A nanobody against a DUF2442 domain-containing protein: what each substitution did at the interface

The surface covered by this binder is a mixed one. Greasy side chains from the start of the target's chain and from its helices lie beside a loop that carries acidic residues, so a binder here has to satisfy both oil and charge. The target is a DUF2442 domain-containing protein from the PVC group of bacteria, and the sequence shown may be only one domain of it. The binder is a nanobody, and both chains are numbered sequentially from their first residue.

Target sequence: MMHFVKKVEYVNEYKLRLTFENGKVKIFDMEDRLRTAKNMFLPLKDIEFFKKVKCEEGTIVWPNGVDLCPDVLYKCSKDIPKEKKSKTIRKKATAKKPIHKRIPH
Starting binder sequence: QVQLVESGGGLVQAGGSLRLSCAASGFTISNAAVRWYRQAPGKEREWVAAIDLFSGTLYYADSVKGRFTISRDNAKNTVYLQMNSLKPEDTAVYYCNVHRLIRNGFTEDYWGQGTQVTVSA

In the starting model, the binder's framework residue Arg45 formed a salt bridge with target Glu57, while Trp47 rested against target Met2 and Phe4. From CDR2, Ala50, Asp52, Leu53, Phe54 and Tyr59 covered target residues Met1 to His3 and the stretch from Cys69 to Lys75. From CDR3, His99, Asn104, Phe106, Thr107 and Asp109 reached target Arg33, Thr36, Ala37, Phe41, Asp67 and Cys69. Everything here, structures and outcomes alike, was computed from predicted models of the interface and not measured, so whether any of these designs really binds is unknown.

The first mutant carried Phe54Asn, in CDR2. Phe54 lay against target Asp71, Val72 and Lys75. The substitution brought a large predicted loss, and the starting design remained the running best. The mutant's model was too uncertain to read contacts from. Asparagine is smaller and polar, so it probably could not replace the greasy cover over Val72.

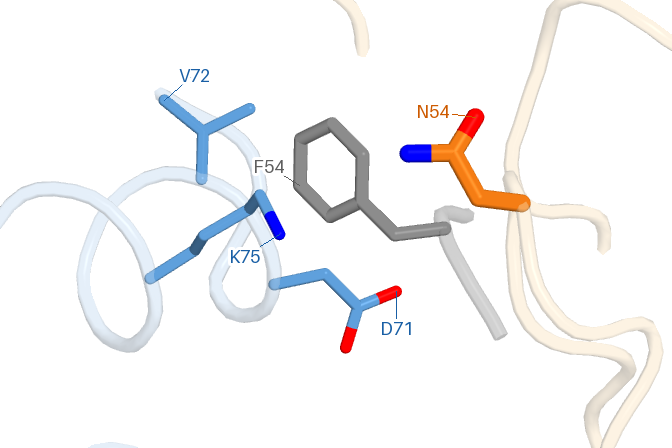
Close-up of Phe54Asn laid onto the earlier design's pose, with the old side chain in gray, the new one in orange and target Asp71, Val72 and Lys75 in blue. Throughout, dashed lines are the polar contacts of just the one model drawn; only those that persist from model to model count as bonds in the text.

Next came Tyr59Phe, also in CDR2. The side chain of Tyr59 hydrogen-bonded to the backbone of target Met1 and touched Met1 and Met2. The modelled interaction became far weaker, and the mutant was set aside. No reliable placement emerged for Phe59. The ring was kept and only the hydroxyl removed, so losing that hydrogen bond is a plausible cause.

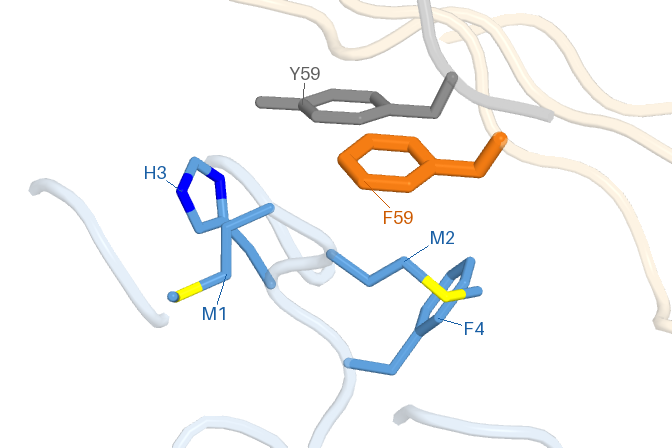
Close-up of Tyr59Phe, with target Met1, Met2, His3 and Phe4 drawn.

Gly105Ser fell in CDR3, where the glycine made only slight contact with target Arg33, Leu68 and Val72. Again the predicted loss was large, and the running best did not change. The model of the mutant was not trustworthy enough to show where Ser105 would sit. Serine adds both bulk and a polar group at a close-fitting spot, and either might have been unwelcome.

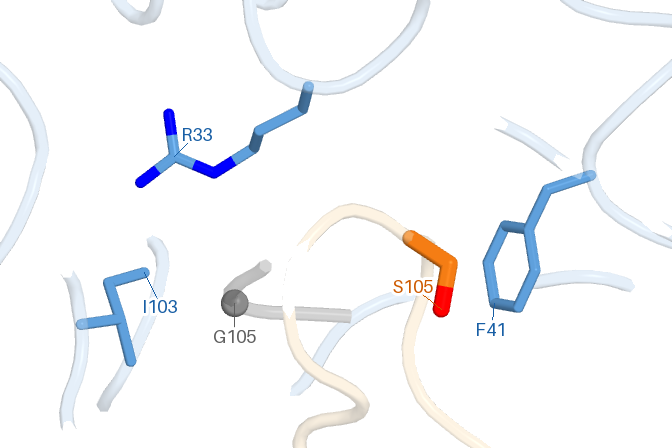
Close-up of Gly105Ser laid onto the earlier design's pose, with target Arg33, Phe41 and Ile103 drawn.

In the Glu108Leu mutant, a charged CDR3 residue with no steady contact to the target was exchanged for a greasy one. This gave a plain predicted gain, and the mutant became the running best. Leu108 now rested on target Met40 and Phe41. A greasy side chain suits these two neighbors better than an acid does, which likely accounts for the improvement.

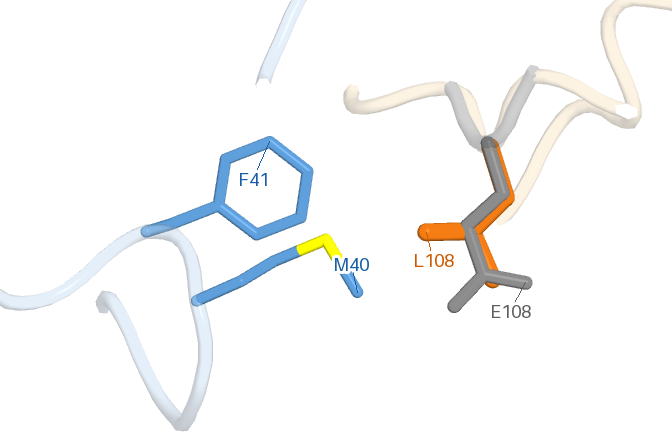
Close-up of Glu108Leu, with target Met40 and Phe41 drawn.

Arg100Val, made on top of Glu108Leu, changed another CDR3 residue that had no steady contact with the target. The modelled interaction grew plainly stronger, and the substitution was carried forward. Yet Val100 did not touch the target steadily either, so the contacts do not explain the gain.

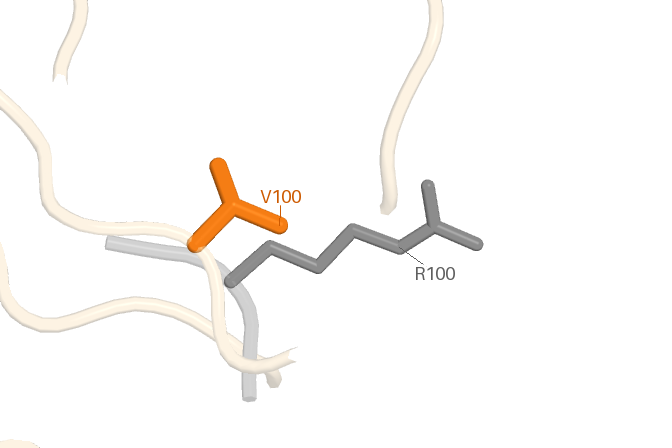
Close-up of Arg100Val, where no target residue is close enough to be drawn.

Tyr59 was then changed a second time, to arginine. In the running best it still lay against target Met1 and Met2, though its hydrogen bond to Met1 was no longer seen. Tyr59Arg produced a large predicted loss and was not kept. Its contacts could not be read with confidence. Arginine swaps an aromatic ring for a flexible, charged chain, probably a poor match for two methionines.

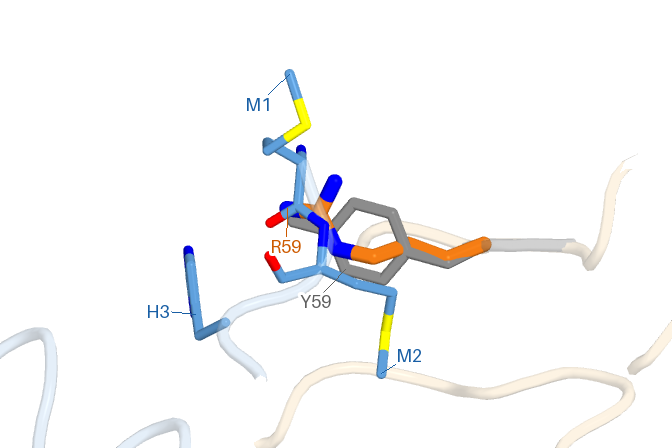
Close-up of Tyr59Arg laid onto the earlier design's pose, with target Met1, Met2 and His3 drawn.

The recently introduced Leu108 was the site of the next substitution, Leu108Val. In the running best this leucine touched target Phe41. With valine, the predicted interaction weakened greatly, and Leu108 stayed. Val108 met target Ile103 instead of Phe41, and the binder's Phe106 lost its contact with target Ala37. Valine is shorter, which may be why it no longer reached Phe41.

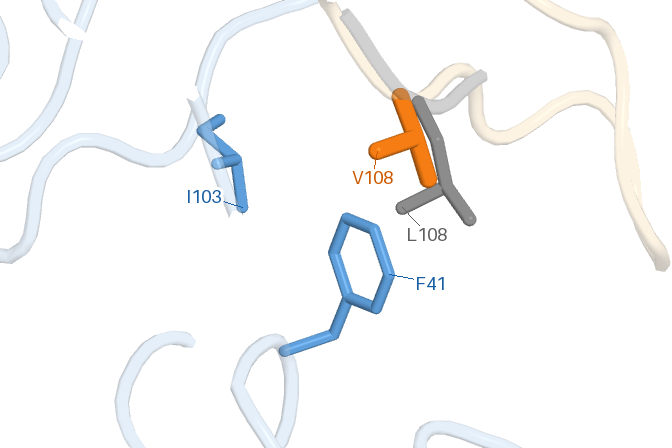
Close-up of Leu108Val, with target Phe41 and Ile103 drawn.

Leu108Gly removed the side chain from the same position, and with it the means of touching target Phe41. The outcome was another large predicted loss, leaving the running best as it was. The mutant's interface was not modelled with confidence. Glycine offers no greasy surface at all, in keeping with the idea that this position needs a side chain long enough to cover Phe41.

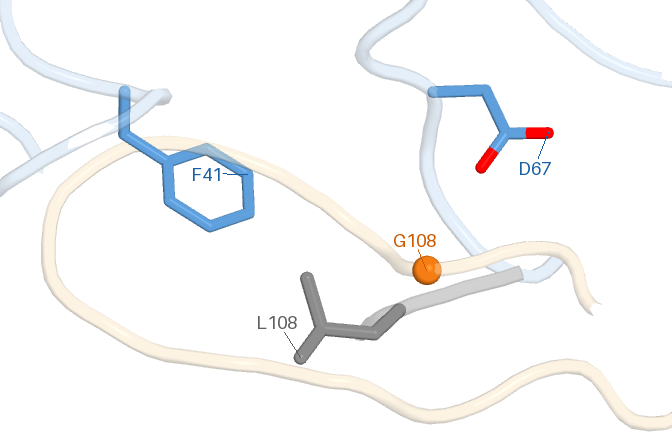
Close-up of Leu108Gly laid onto the earlier design's pose, with target Phe41 and Asp67 drawn.

Asp109Arg reversed a charge near the end of CDR3. Asp109 lay against target Asp67, one acid beside another. The modelled interaction became plainly stronger, and this mutant, which also held Glu108Leu and Arg100Val, was the new running best. Arg109 kept the contact with Asp67 and added a salt bridge to it, while the binder's His99 gained a contact with target Leu68. Replacing repulsion with attraction is the likely reason.

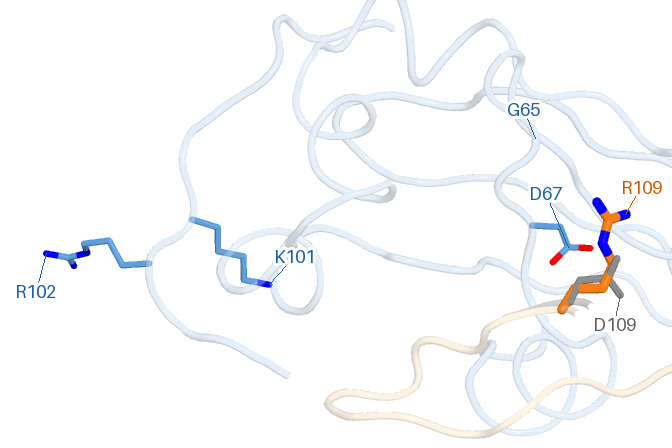
Close-up of Asp109Arg, with target Gly65, Asp67, Lys101 and Arg102 drawn.

A like-charge pair also existed in CDR2, where Asp52 sat close to target Asp71 and touched it, while hydrogen-bonding to target His3. The substitution was Asp52Phe. It caused a large predicted loss, and Asp52 was retained. No dependable contacts could be assigned to Phe52. Phenylalanine removes the like charge, but its side chain cannot hydrogen-bond to His3 either, and that loss may have mattered more.

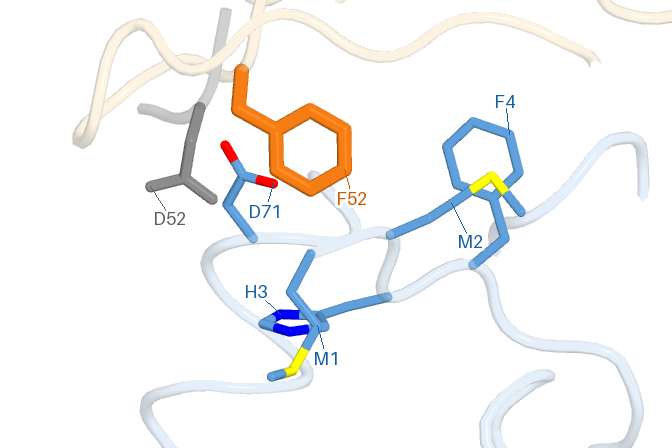
Close-up of Asp52Phe, with target Met1, Met2, His3, Phe4 and Asp71 drawn.

With Arg103Trp, a CDR3 arginine lying near the like charge of target Lys38 gave way to a large aromatic. The predicted interaction stayed about level, so the running best was not replaced. Trp103 did make new contacts: its side chain hydrogen-bonded to the backbone of target Thr36 and lay against Lys38. Why these brought no net benefit is not evident from the contacts.

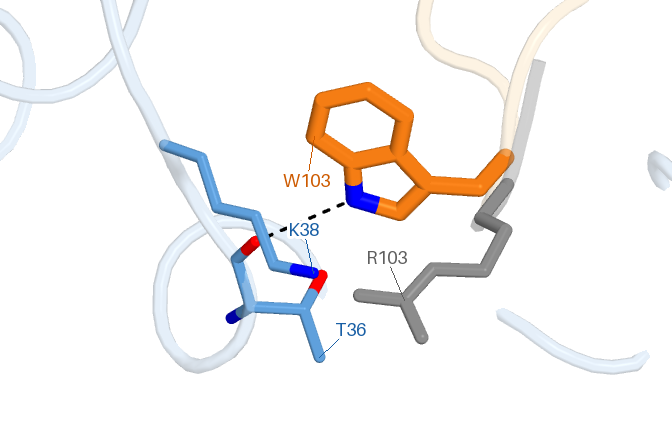
Close-up of Arg103Trp, with target Thr36 and Lys38 drawn.

Leu53Asn returned to CDR2. Leu53 covered target Cys69 and Asp71 with its side chain, and its backbone hydrogen-bonded to Asp71. The mutant suffered a large predicted loss and went no further. Its pose was too doubtful to interpret. Asparagine is about as large as leucine but polar, so the lost greasy character is the likelier culprit.

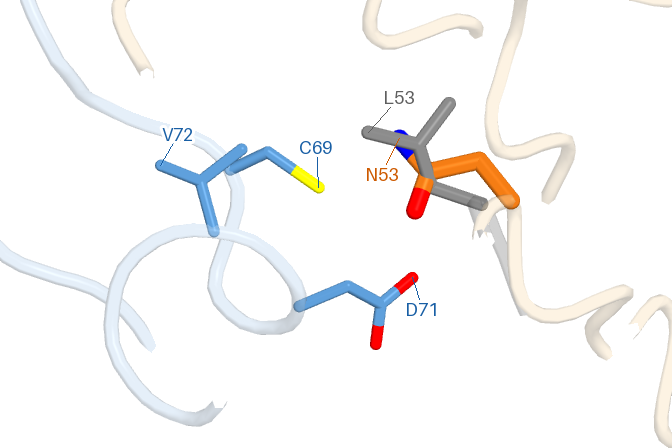
Close-up of Leu53Asn laid onto the earlier design's pose, with target Cys69, Asp71 and Val72 drawn.

His99Leu tested a CDR3 residue that hydrogen-bonded to target Asp67 and touched Asp67, Leu68 and Cys69. By prediction the interaction was much weaker, and His99 remained. Leu99 kept only Cys69. Elsewhere, the binder's Ile102 reached target Phe41, and Phe106 gained Met30 and Leu68 but lost Ala37, while Leu108 let go of Phe41. Leucine cannot form the hydrogen bond to Asp67, which probably cost more than the new greasy contacts returned.

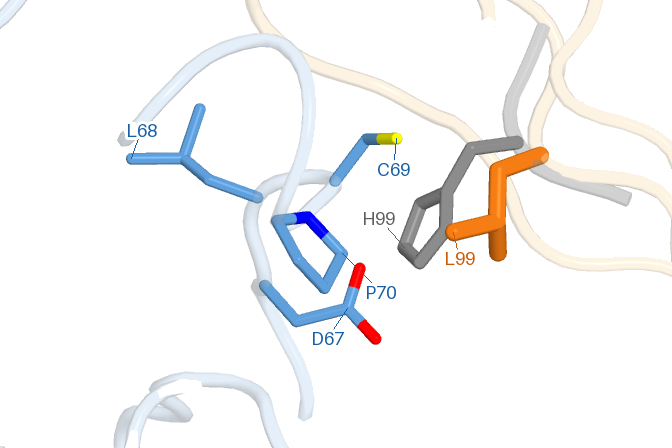
Close-up of His99Leu, with target Asp67, Leu68, Cys69 and Pro70 drawn.

Gly105 was revisited with Gly105Ala, the glycine still making only light contact with target Arg33, Leu68 and Val72. The mutant was predicted to be on a par with the running best, which therefore stood. Ala105 kept those light contacts and added Cys76. One extra methyl group seems tolerable, so serine's polarity may have been the greater problem, although serine was tried in the starting design and not in this one.

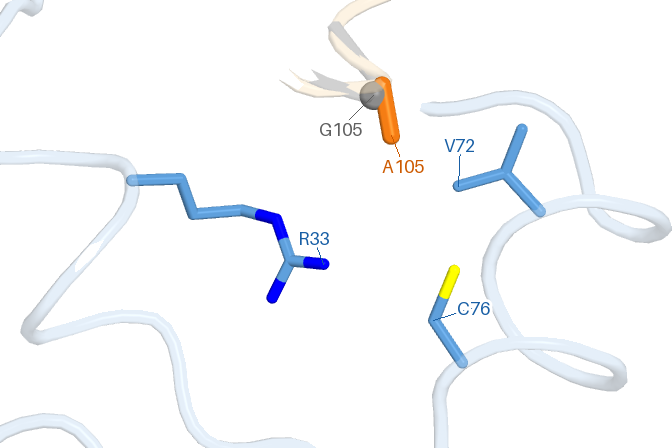
Close-up of Gly105Ala, with target Arg33, Val72 and Cys76 drawn.

Thr107Phe replaced a small CDR3 residue whose side chain hydrogen-bonded to the backbone of target Cys69 and lay against that residue. A large predicted loss followed, and Thr107 was kept. Phe107 touched Cys69 and Val72, and Leu108 gained Met40, but Asp52 lost its contact with target Asp71 and Leu53 its contact with Cys69. The bulky ring, unable to make the hydrogen bond, probably disturbed its neighbors.

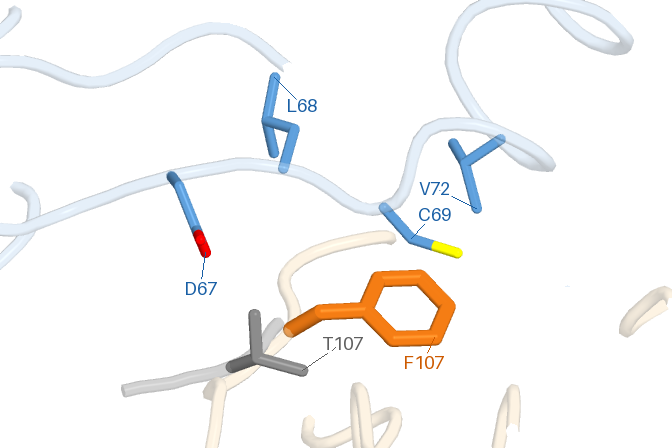
Close-up of Thr107Phe, with target Asp67, Leu68, Cys69 and Val72 drawn.

Thr107Tyr placed a ring bearing a hydroxyl at the same position, again in exchange for threonine's hydrogen bond and contact at Cys69. The modelled interaction was once more far weaker, and the running best held. Tyr107 touched Cys69 and Val72, and His99 gained a hydrogen bond to the backbone of Leu68. The same CDR2 contacts were lost as with phenylalanine, along with Asn104's hydrogen bond to target Thr36. Excess size would fit both results.

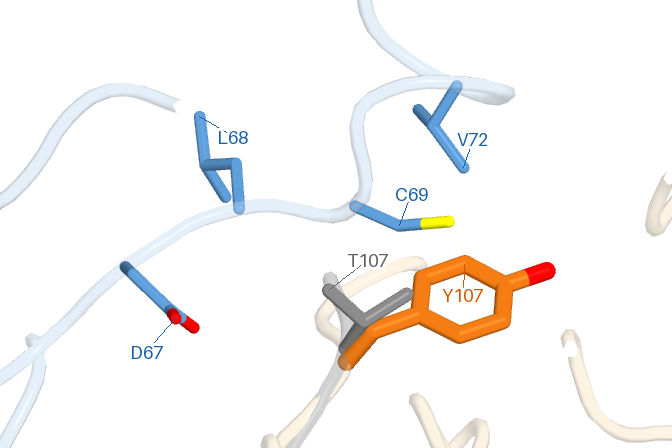
Close-up of Thr107Tyr, with target Asp67, Leu68, Cys69 and Val72 drawn.

The best design overall was therefore the mutant Arg100Val+Glu108Leu+Asp109Arg, with a large predicted gain over the start.

Final binder sequence: QVQLVESGGGLVQAGGSLRLSCAASGFTISNAAVRWYRQAPGKEREWVAAIDLFSGTLYYADSVKGRFTISRDNAKNTVYLQMNSLKPEDTAVYYCNVHVLIRNGFTLRYWGQGTQVTVSA

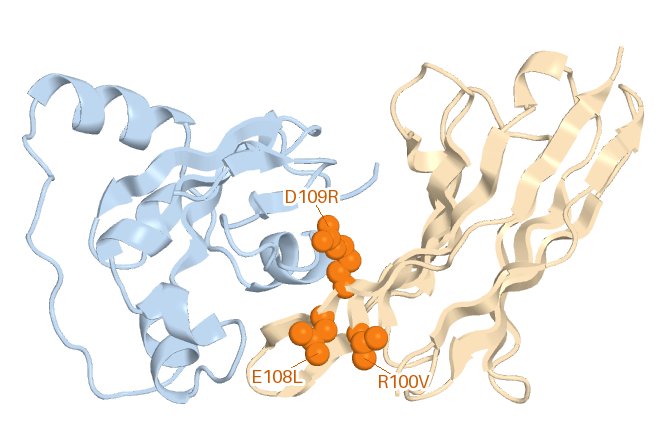
The whole final complex, with the target in pale blue, the binder in pale orange and the side chains that differ from the start shown as orange spheres.

What this target wants, as far as the predictions go, is greasy cover in some places and matched polarity in others. In CDR2, they favor a large aromatic at 54 over Asp71, Val72 and Lys75, leucine at 53 against Cys69 and Asp71, and tyrosine at 59 beside Met1 and Met2, where neither phenylalanine nor arginine served. Asp52 is best left to hold His3, despite its closeness to Asp71. In CDR3, the predictions favor histidine at 99 and a positive charge at 109, both facing Asp67, with leucine at 108 against Phe41. Position 107 should stay small and able to hydrogen-bond to Cys69, and 105 should stay glycine or alanine. Valine at 100 is favored without a visible reason, and tryptophan at 103 offers new contacts but no expected benefit. The things to avoid are acids facing Asp67, small or polar replacements for the greasy residues at 53, 54 and 108, and bulky rings at 107.